Reshaping a nanobody against Campylobacter Cas2

A tyrosine at the very end of a helix was the landmark of this site. It belonged to our target, the CRISPR-associated endoribonuclease Cas2 from Campylobacter, and the binder facing it was a nanobody. All structures and binding effects here came from computation, with nothing measured.

The target sequence: MNLIICYDVCKTKRRNKLAALLESYGLRANYSVFELDVSERIYAELKQCIARIIEPKTDKVLFYRICKTCMAKSESLGEGEIFRSPGTYV

The starting nanobody, numbered sequentially along its chain: EVQLVESGGGLVQPGGSLRLSCAASGFFGYNVYLSWVRQAPGKGLEWIGRISYRGNTKYNPSLKSLVTISRDNSKNTLYLQMNSLRAEDTATYYCARYEIIEDEFDYWGQGTTVTVSS

Predicted starting complex, target first:
Amino acid sequence: MNLIICYDVCKTKRRNKLAALLESYGLRANYSVFELDVSERIYAELKQCIARIIEPKTDKVLFYRICKTCMAKSESLGEGEIFRSPGTYV
Amino acid sequence: EVQLVESGGGLVQPGGSLRLSCAASGFFGYNVYLSWVRQAPGKGLEWIGRISYRGNTKYNPSLKSLVTISRDNSKNTLYLQMNSLRAEDTATYYCARYEIIEDEFDYWGQGTTVTVSS
């Protein structure tokens, strides 16, 4: 399944750790935006790992599920590309 | 248990190339990076780079043009390709596992020695 993960994490240590975790699961699309294509099992594991990193009183993490057809119709302007490479999945 | 064993070190002439291998055993999921770190004689540890389970790499900016990290998940093996080697690349090269959540290197190989000399 395709996921877009967006976050707003105040403390630099937590933010860097979250980014390092998300880089292992997917591709950075923007400063605080990652694109993933993972199974339900891997998604459940990722959520548990994120919960161990963030401070729930101050930090925000949003998970958007994107259908394959909707992802294929997505567009970009400027520098950057919409997720197109199957080789970014494992 | 996790074990990491480096190989492929040796003597190489300046300007040469060398590929190091790290045979890994144990589980290597999305919560870890496999990493290369080197230590020149009498110097501290220098981080070379890392690779995720899915193949995403990051490099030390000062070494990025000289090295390539790759992995073969079917063989559970990590590779370091080094090009245009110079005398200052003489070091012991370590394979190490970085655990992302605990923010630490939790397993290290024994190292393989690379000597660059004419």
């Amino acid at each position: 399944m395709n996921l877009i993960i967006c976050y707003d994490v105040c403390k630099t240590k937590r933010r860097n750790k979250l980014a390092a975790l998300l880089e292992s699961y997917g591709l950075r699309a923007n400063y605080s935006v990652f694109e993933l294509d993972v199974s339900e099992r891997i998604y459940a594991e990722l959520k548990q790992c994120i919960a161990r990193i963030i401070e729930p009183k101050t930090d925000k993490v949003l998970f958007y599920r994107i259908c394959k057809t909707c992802m294929a119709k997505s567009e970009s302007l400027g520098e950057g590309e919409i997720f197109r490479s199957p080789g970014t999945y494992v | 248990e996790v074990q990491l064993v480096e190989s492929g070190g040796g003597l190489v002439q300046p300007g040469g190339s060398l590929r190091l291998s790290c045979a890994a055993s144990g589980f290597f999921g999305y919560n870890v990076y496999l990493s290369w770190v080197r230590q020149a004689p009498g110097k501290g540890l220098e981080w070379i780079g890392r690779i995720s389970y899915r193949g995403n790499t990051k490099y030390n900016p000062s070494l990025k043009s000289l090295v390539t990290i790759s992995r073969d998940n079917s063989k559970n093996t990590l590779y370091l390709q080094m090009n245009s080697l110079r005398a200052e690349d003489t070091a012991t090269y370590y394979c190490a596992r970085y655990e992302i959540i605990e923010d630490e290197f939790d397993y290290w190989g024994q190292g393989t020695t690379v000597t660059v000399s004419s």

At the outset, the binder's CDR1 loop laid Y30 against that landmark, target Y25. In CDR2, R50 and K58 formed salt bridges with target E23. In CDR3, I100 and I101 covered the area around target L21, while E102 paired with target R52.

1. The first mutant changed Y to F at position 30, Y to T at 33, R to D at 54 and N to Y at 56. The modelled interaction became much weaker. The original residues had hydrogen-bonded along the target from A20 to G26. The mutant could not be placed reliably, so no single change could be blamed.

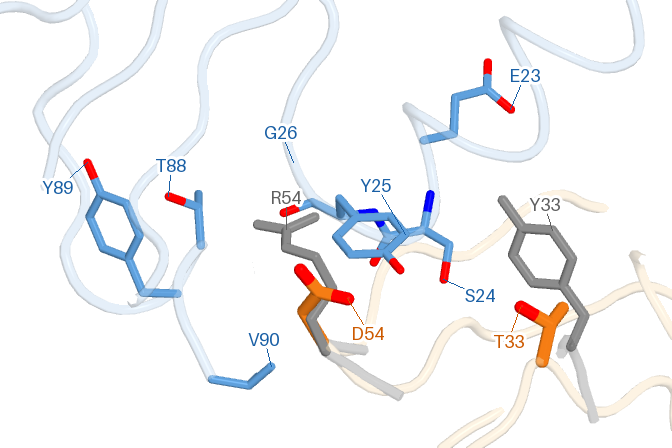
R to D at 54 and Y to T at 33, overlaid on the earlier pose near target E23 to G26, with old side chains gray, new ones orange and target residues blue. These views use one predicted model apiece and draw its polar contacts as dashes; only those that persist from model to model count as bonds in the text.

2. Next came N to S at position 31 and R to S at 54, which were predicted to stabilize the complex. Binder residue 31 stayed peripheral. At 54, arginine's packing along target S24 to L27 gave way to a serine hydrogen bond with the S24 backbone, while binder N56 took over bonding to the target's G26 backbone, perhaps given room by its smaller neighbour. This became the working design.

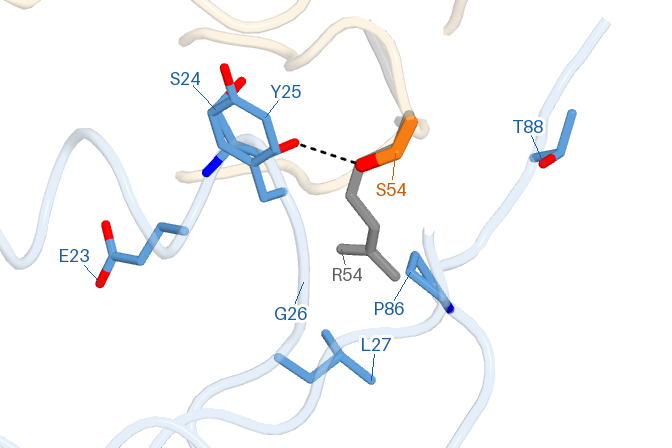
R to S at 54, beside target S24, Y25, G26 and L27.

3. This mutant combined Y to R at position 30, S to D at 52, G to D at 55 and I to W at 100. It was predicted to destabilize the complex severely, and its placement was uncertain. Binder S52 had rested on target S24, so acids in this loop may have been repelled by nearby target E23. Tryptophan may also have crowded target A20 and L21.

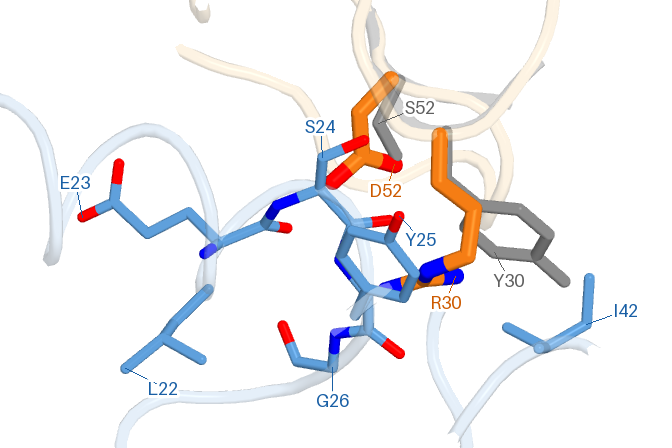
Y to R at 30 and S to D at 52, overlaid on the earlier pose near target E23, S24, Y25 and I42.

4. With Y to G at position 30, S to G at 31, S to R at 54 and N to S at 56, the modelled interaction grew stronger. The binder shifted, giving up its tyrosine's contact with target Y25 and I42. Its G31 backbone now hydrogen-bonded to target S24, R54 met target G26 and F83, and S56 lay against target E23. The flexible glycines may have let CDR1 settle differently. All four changes were carried forward.

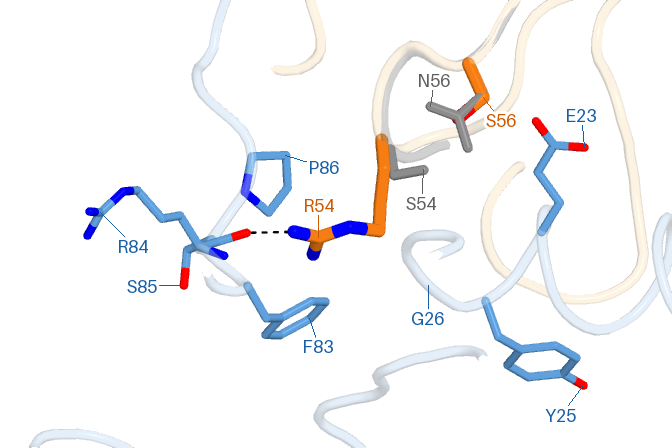
S to R at 54 and N to S at 56 near target E23, G26 and F83, with the old binder overlaid on the new pose.

5. Changing G to F at position 30, Y to F at 33, G to L at 55 and I to V at 101 weakened the modelled interaction. Binder F30 spread across target L21, Y25, I42 and their neighbours. Meanwhile F33 lacked tyrosine's hydrogen bond to the target's A20 backbone, and the shorter V101 lost target L21 and I53 while meeting R52. That lost hydrophobic reach was one plausible cost.

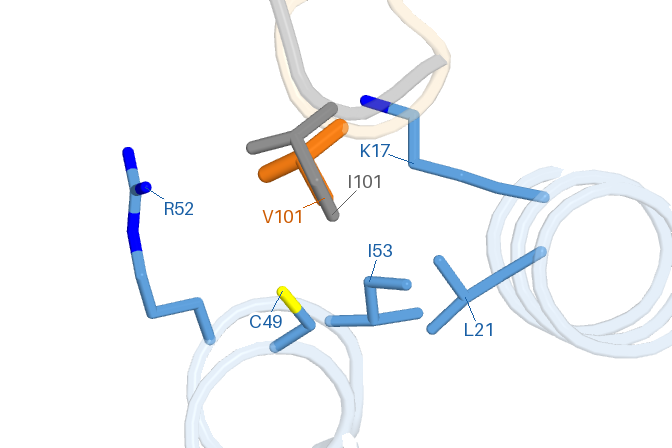
I to V at 101, among target K17, L21, C49, R52 and I53.

6. Then came Y to V at position 33 and I to M at 51, a pair predicted to destabilize the complex greatly. Binder Y33 had covered target A20 and S24, while I51 had only grazed target V90. Neither replacement held a lasting contact, and the binder moved. Valine was probably too short to stand in for the ring.

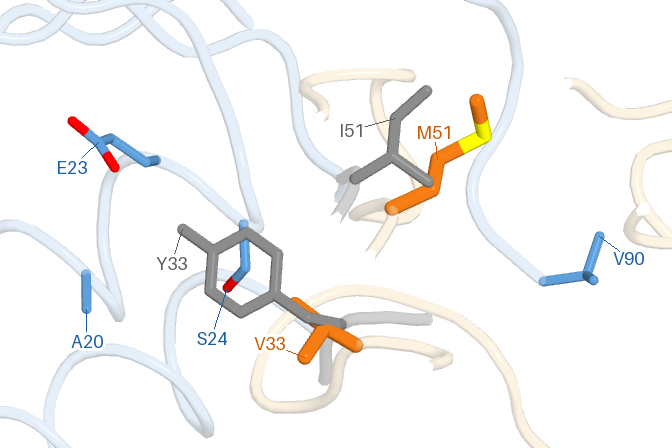
Y to V at 33 and I to M at 51, with target A20, S24 and V90.

7. After R to S at position 54 and G to Y at 55, the modelled interaction was far weaker. Binder S54 hydrogen-bonded to the target backbone at E23 and G26, Y55 reached target G87, and D103 paired with target K17. However, binder Y33 lost its hold on target A20 and S24, which may have outweighed those gains.

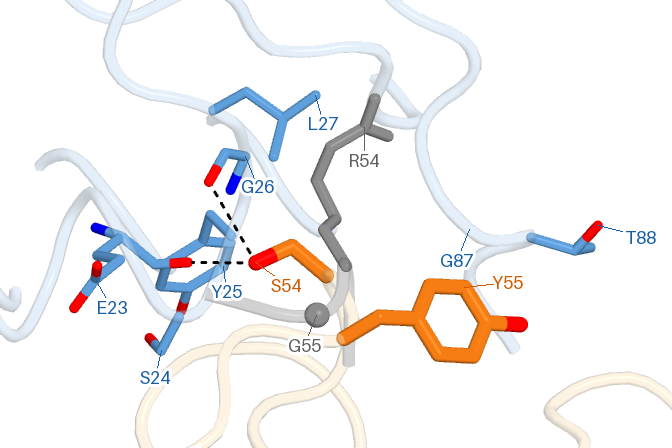
R to S at 54 and G to Y at 55, near target E23, G26 and G87.

8. In CDR3, I to L at position 100 and E to D at 102 were predicted to destabilize the complex sharply. Binder I100 had fitted against target A20 and L21, and E102 had paired with target R52. No dependable arrangement emerged, but altered branching or a shorter acid could have spoiled those fits.

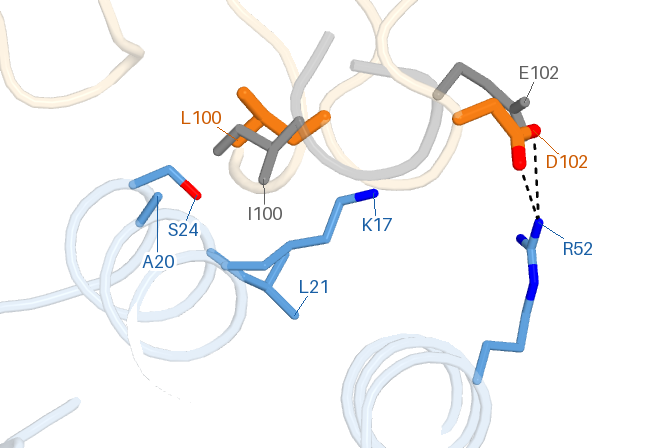
I to L at 100 and E to D at 102, with target A20, L21 and R52.

9. The next mutant carried G to Y at position 30 and R to S at 54. Its modelled interaction was much weaker. Binder Y30 gained target Y25, V38 and I42, while S54 exchanged arginine's packing against target G26 and F83 for a hydrogen bond to the G26 backbone. Serine had been accepted here earlier, so any cost presumably depended on the surrounding loops.

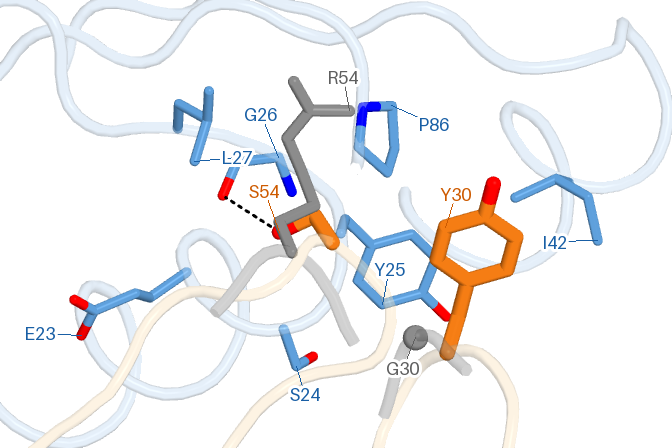
G to Y at 30 and R to S at 54, near target Y25, G26 and I42.

10. Together, Y to F at position 33 and I to V at 100 strengthened the modelled interaction. Binder F33 gave up the hydrogen bond to the target's A20 backbone but lay across A20, E23 and S24, suggesting that the ring mattered more than its hydroxyl. Binder V100, beta-branched like isoleucine, retained target A20 and L21. Both changes entered the working design.

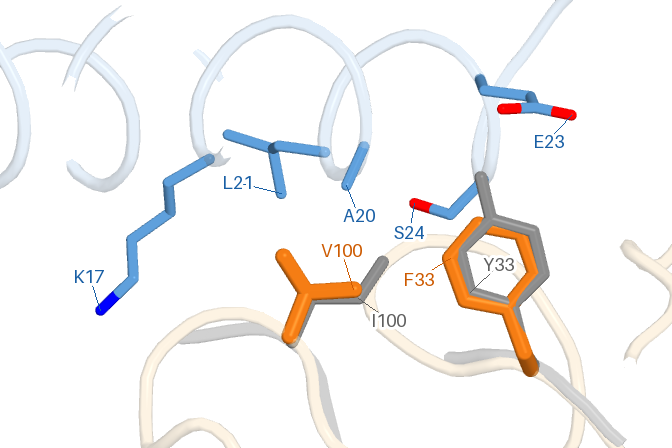
Y to F at 33 and I to V at 100, against target A20, L21, E23 and S24.

11. Here the changes were F to L at position 27, G to Y at 31, S to T at 52 and R to A at 54. The predicted destabilization was large. In the working design, R54 had hydrogen-bonded to the target backbone at Y25, D37 and G87, which alanine's side chain could not do. Without a trustworthy structure, though, the cause stayed open.

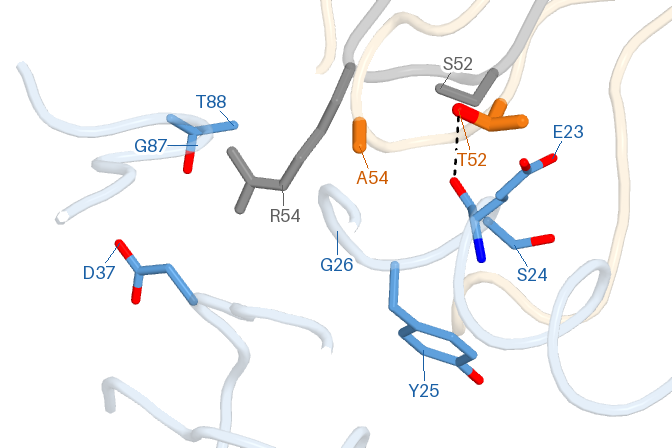
R to A at 54 and S to T at 52, near target S24, Y25, D37 and G87.

12. Another mutant took G to Y at position 30, G to N at 31, V to Y at 32 and V to I at 100. The modelled interaction weakened markedly. The backbone hydrogen bond to target S24 passed from binder residue 31 to 30, and the binder shifted, with F33 losing target E23 and S24. A rearranged CDR1 may have drawn that ring away.

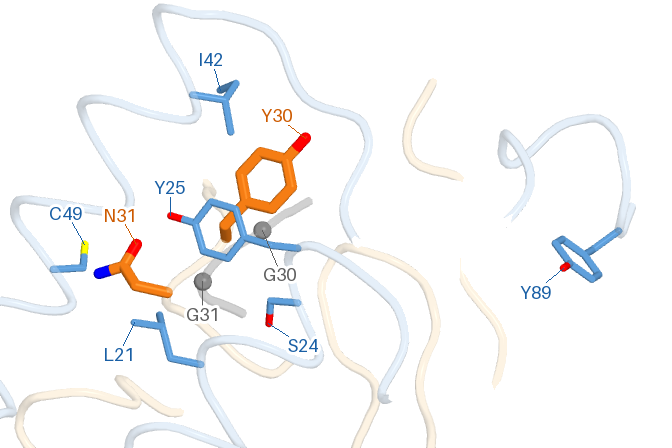
G to Y at 30 and G to N at 31, with target L21, S24, Y25 and I42.

13. G to V at position 30 and V to S at 32 were predicted to destabilize the complex heavily. Binder V30 traded glycine's backbone bond to target Y89 for the patch around target L21, Y25 and I42, while residue 32 stayed marginal. Binder I101 lost target L21 and S56 lost target E23. Possibly CDR1 was competing with CDR3 for the same surface.

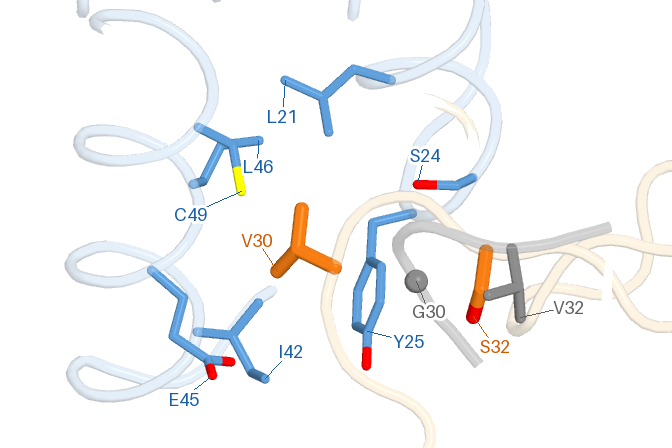
G to V at 30 and V to S at 32, near target L21, S24, Y25 and I42.

14. With G to Y at position 30 and R to L at 54, the modelled interaction got stronger. Binder Y30 gave up the backbone bond to target Y89 and nestled against Y25, V38 and I42. Binder L54 replaced arginine's hydrogen bonds with nonpolar contact across target G26, L27 and P86. The same tyrosine contacts had appeared in mutant 9, hinting that leucine suited this surface better than serine, although positions 33 and 100 also differed. Both changes were kept.

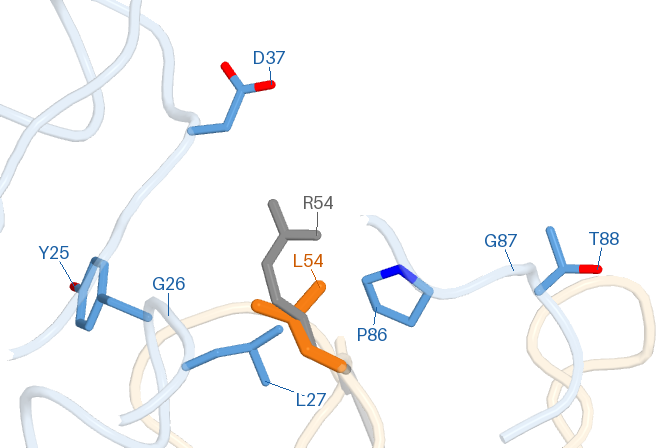
R to L at 54, beside target G26, L27 and P86.

15. Next were Y to N at position 30, R to V at 50, S to H at 52 and S to N at 56. They were predicted to destabilize the complex greatly, and the binder's position was unresolved. Valine could not preserve binder R50's salt bridge with target E23, and asparagine offered no ring for target Y25, V38 and I42. Either loss could have contributed.

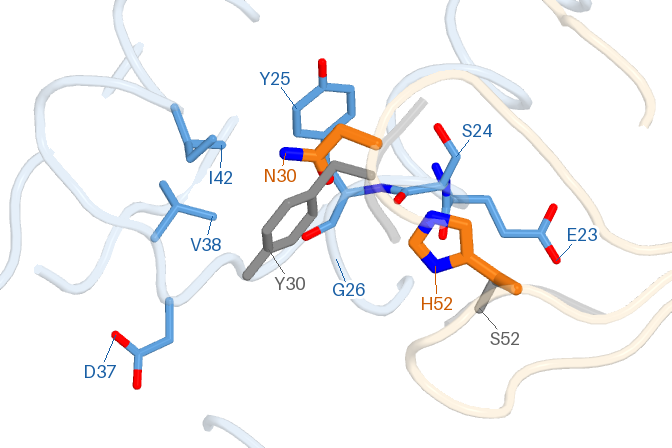
Y to N at 30 and S to H at 52, overlaid on the earlier pose near target E23, Y25, V38 and I42.

16. Changing Y to T at position 30 and S to G at 52 left the modelled interaction far weaker. Binder T30 kept target Y25 and I42 but fell short of V38. Binder residue 52 only brushed the target before and after. These modest differences did not fully explain so large an effect.

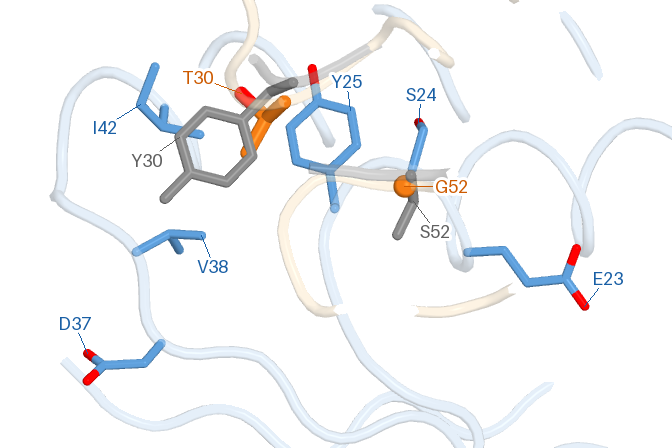
Y to T at 30 and S to G at 52, with target E23, Y25, V38 and I42.

17. With G to H at position 29 and G to H at 31, the modelled interaction was essentially unchanged. Binder H29 stayed at the edge, while H31 kept the backbone bond to target S24 and added contact with Y25. Binder I101 lost target L21 and I53, perhaps cancelling that gain. The working design kept its glycines.

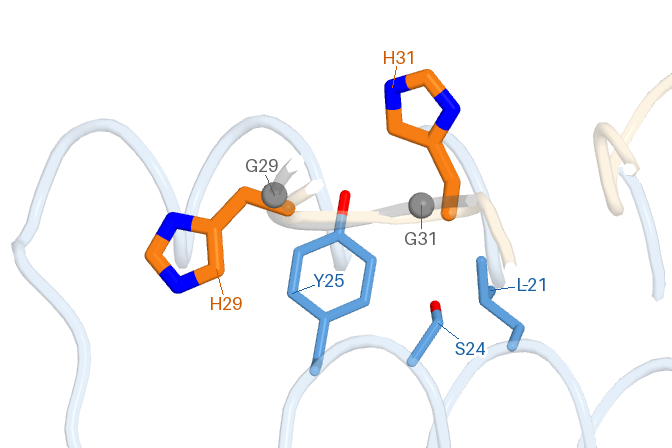
G to H at 29 and at 31, near target L21, S24 and Y25.

18. Y to I at position 30 and L to F at 54 were predicted to destabilize the complex severely. Binder I30 left target V38 and extended toward L21, E45 and L46, while F54 met target Y25 instead of G26, L27 and P86. The binder shifted, parting its S56 from target E23 and its framework R71 from target V90. Shape evidently mattered here, since both replacements were hydrophobic.

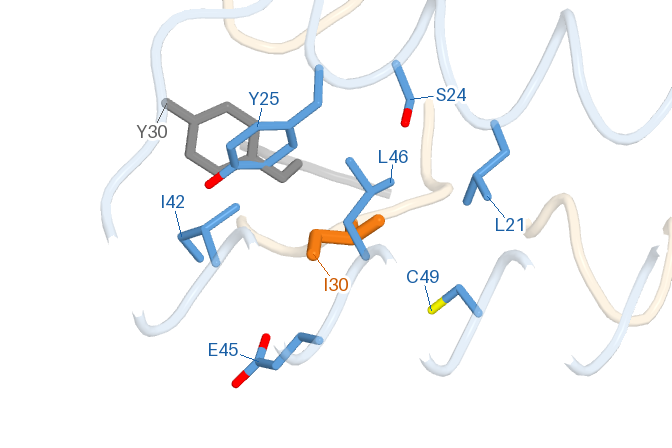
Y to I at 30, among target L21, Y25, I42, E45 and L46.

The best design overall was mutant 14, with a modelled interaction far stronger than at the start. Its net changes were N to G at position 31, Y to F at 33, R to L at 54, N to S at 56 and I to V at 100.

Its sequence: EVQLVESGGGLVQPGGSLRLSCAASGFFGYGVFLSWVRQAPGKGLEWIGRISYLGSTKYNPSLKSLVTISRDNSKNTLYLQMNSLRAEDTATYYCARYEVIEDEFDYWGQGTTVTVSS

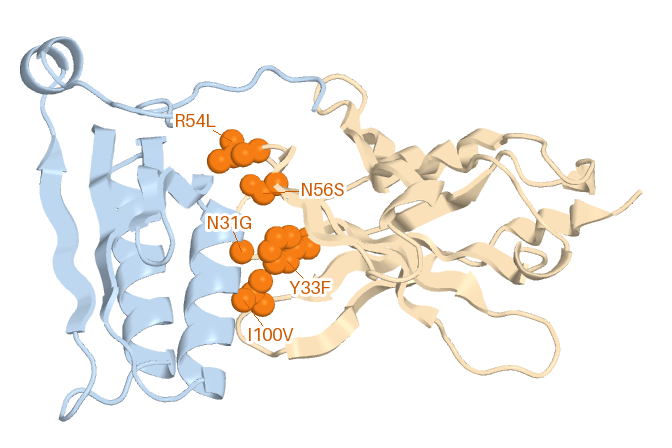
The final complex, with the target pale blue, the binder pale orange and side chains that differ from the start as orange spheres.

So what did this target want? Changes always came in groups, so each preference was an inference. In CDR1, the predictions favored tyrosine at 30 reaching target Y25, V38 and I42, although glycine served in earlier designs. They favored a backbone bond from 31 to target S24, which glycine or histidine supplied, and an aromatic ring at 33 over target A20 and S24. In CDR2, they favored R50 and a small S56 beside target E23, with leucine at 54 against target G26, L27 and P86.

In CDR3, the favored set was a beta-branched residue at 100 on target A20 and L21, isoleucine at 101 reaching target L21, C49 and I53, and glutamate at 102 for target R52. The binder's framework, through S70 to N73 and Y79, also held the target's tail from T88 to V90. The predictions went against mutants with acids in CDR2, a small side chain at 33, or a purely hydrophobic residue at 30 straying toward target L21, and against those that added contacts while pulling the ring at 33 off the target's helix.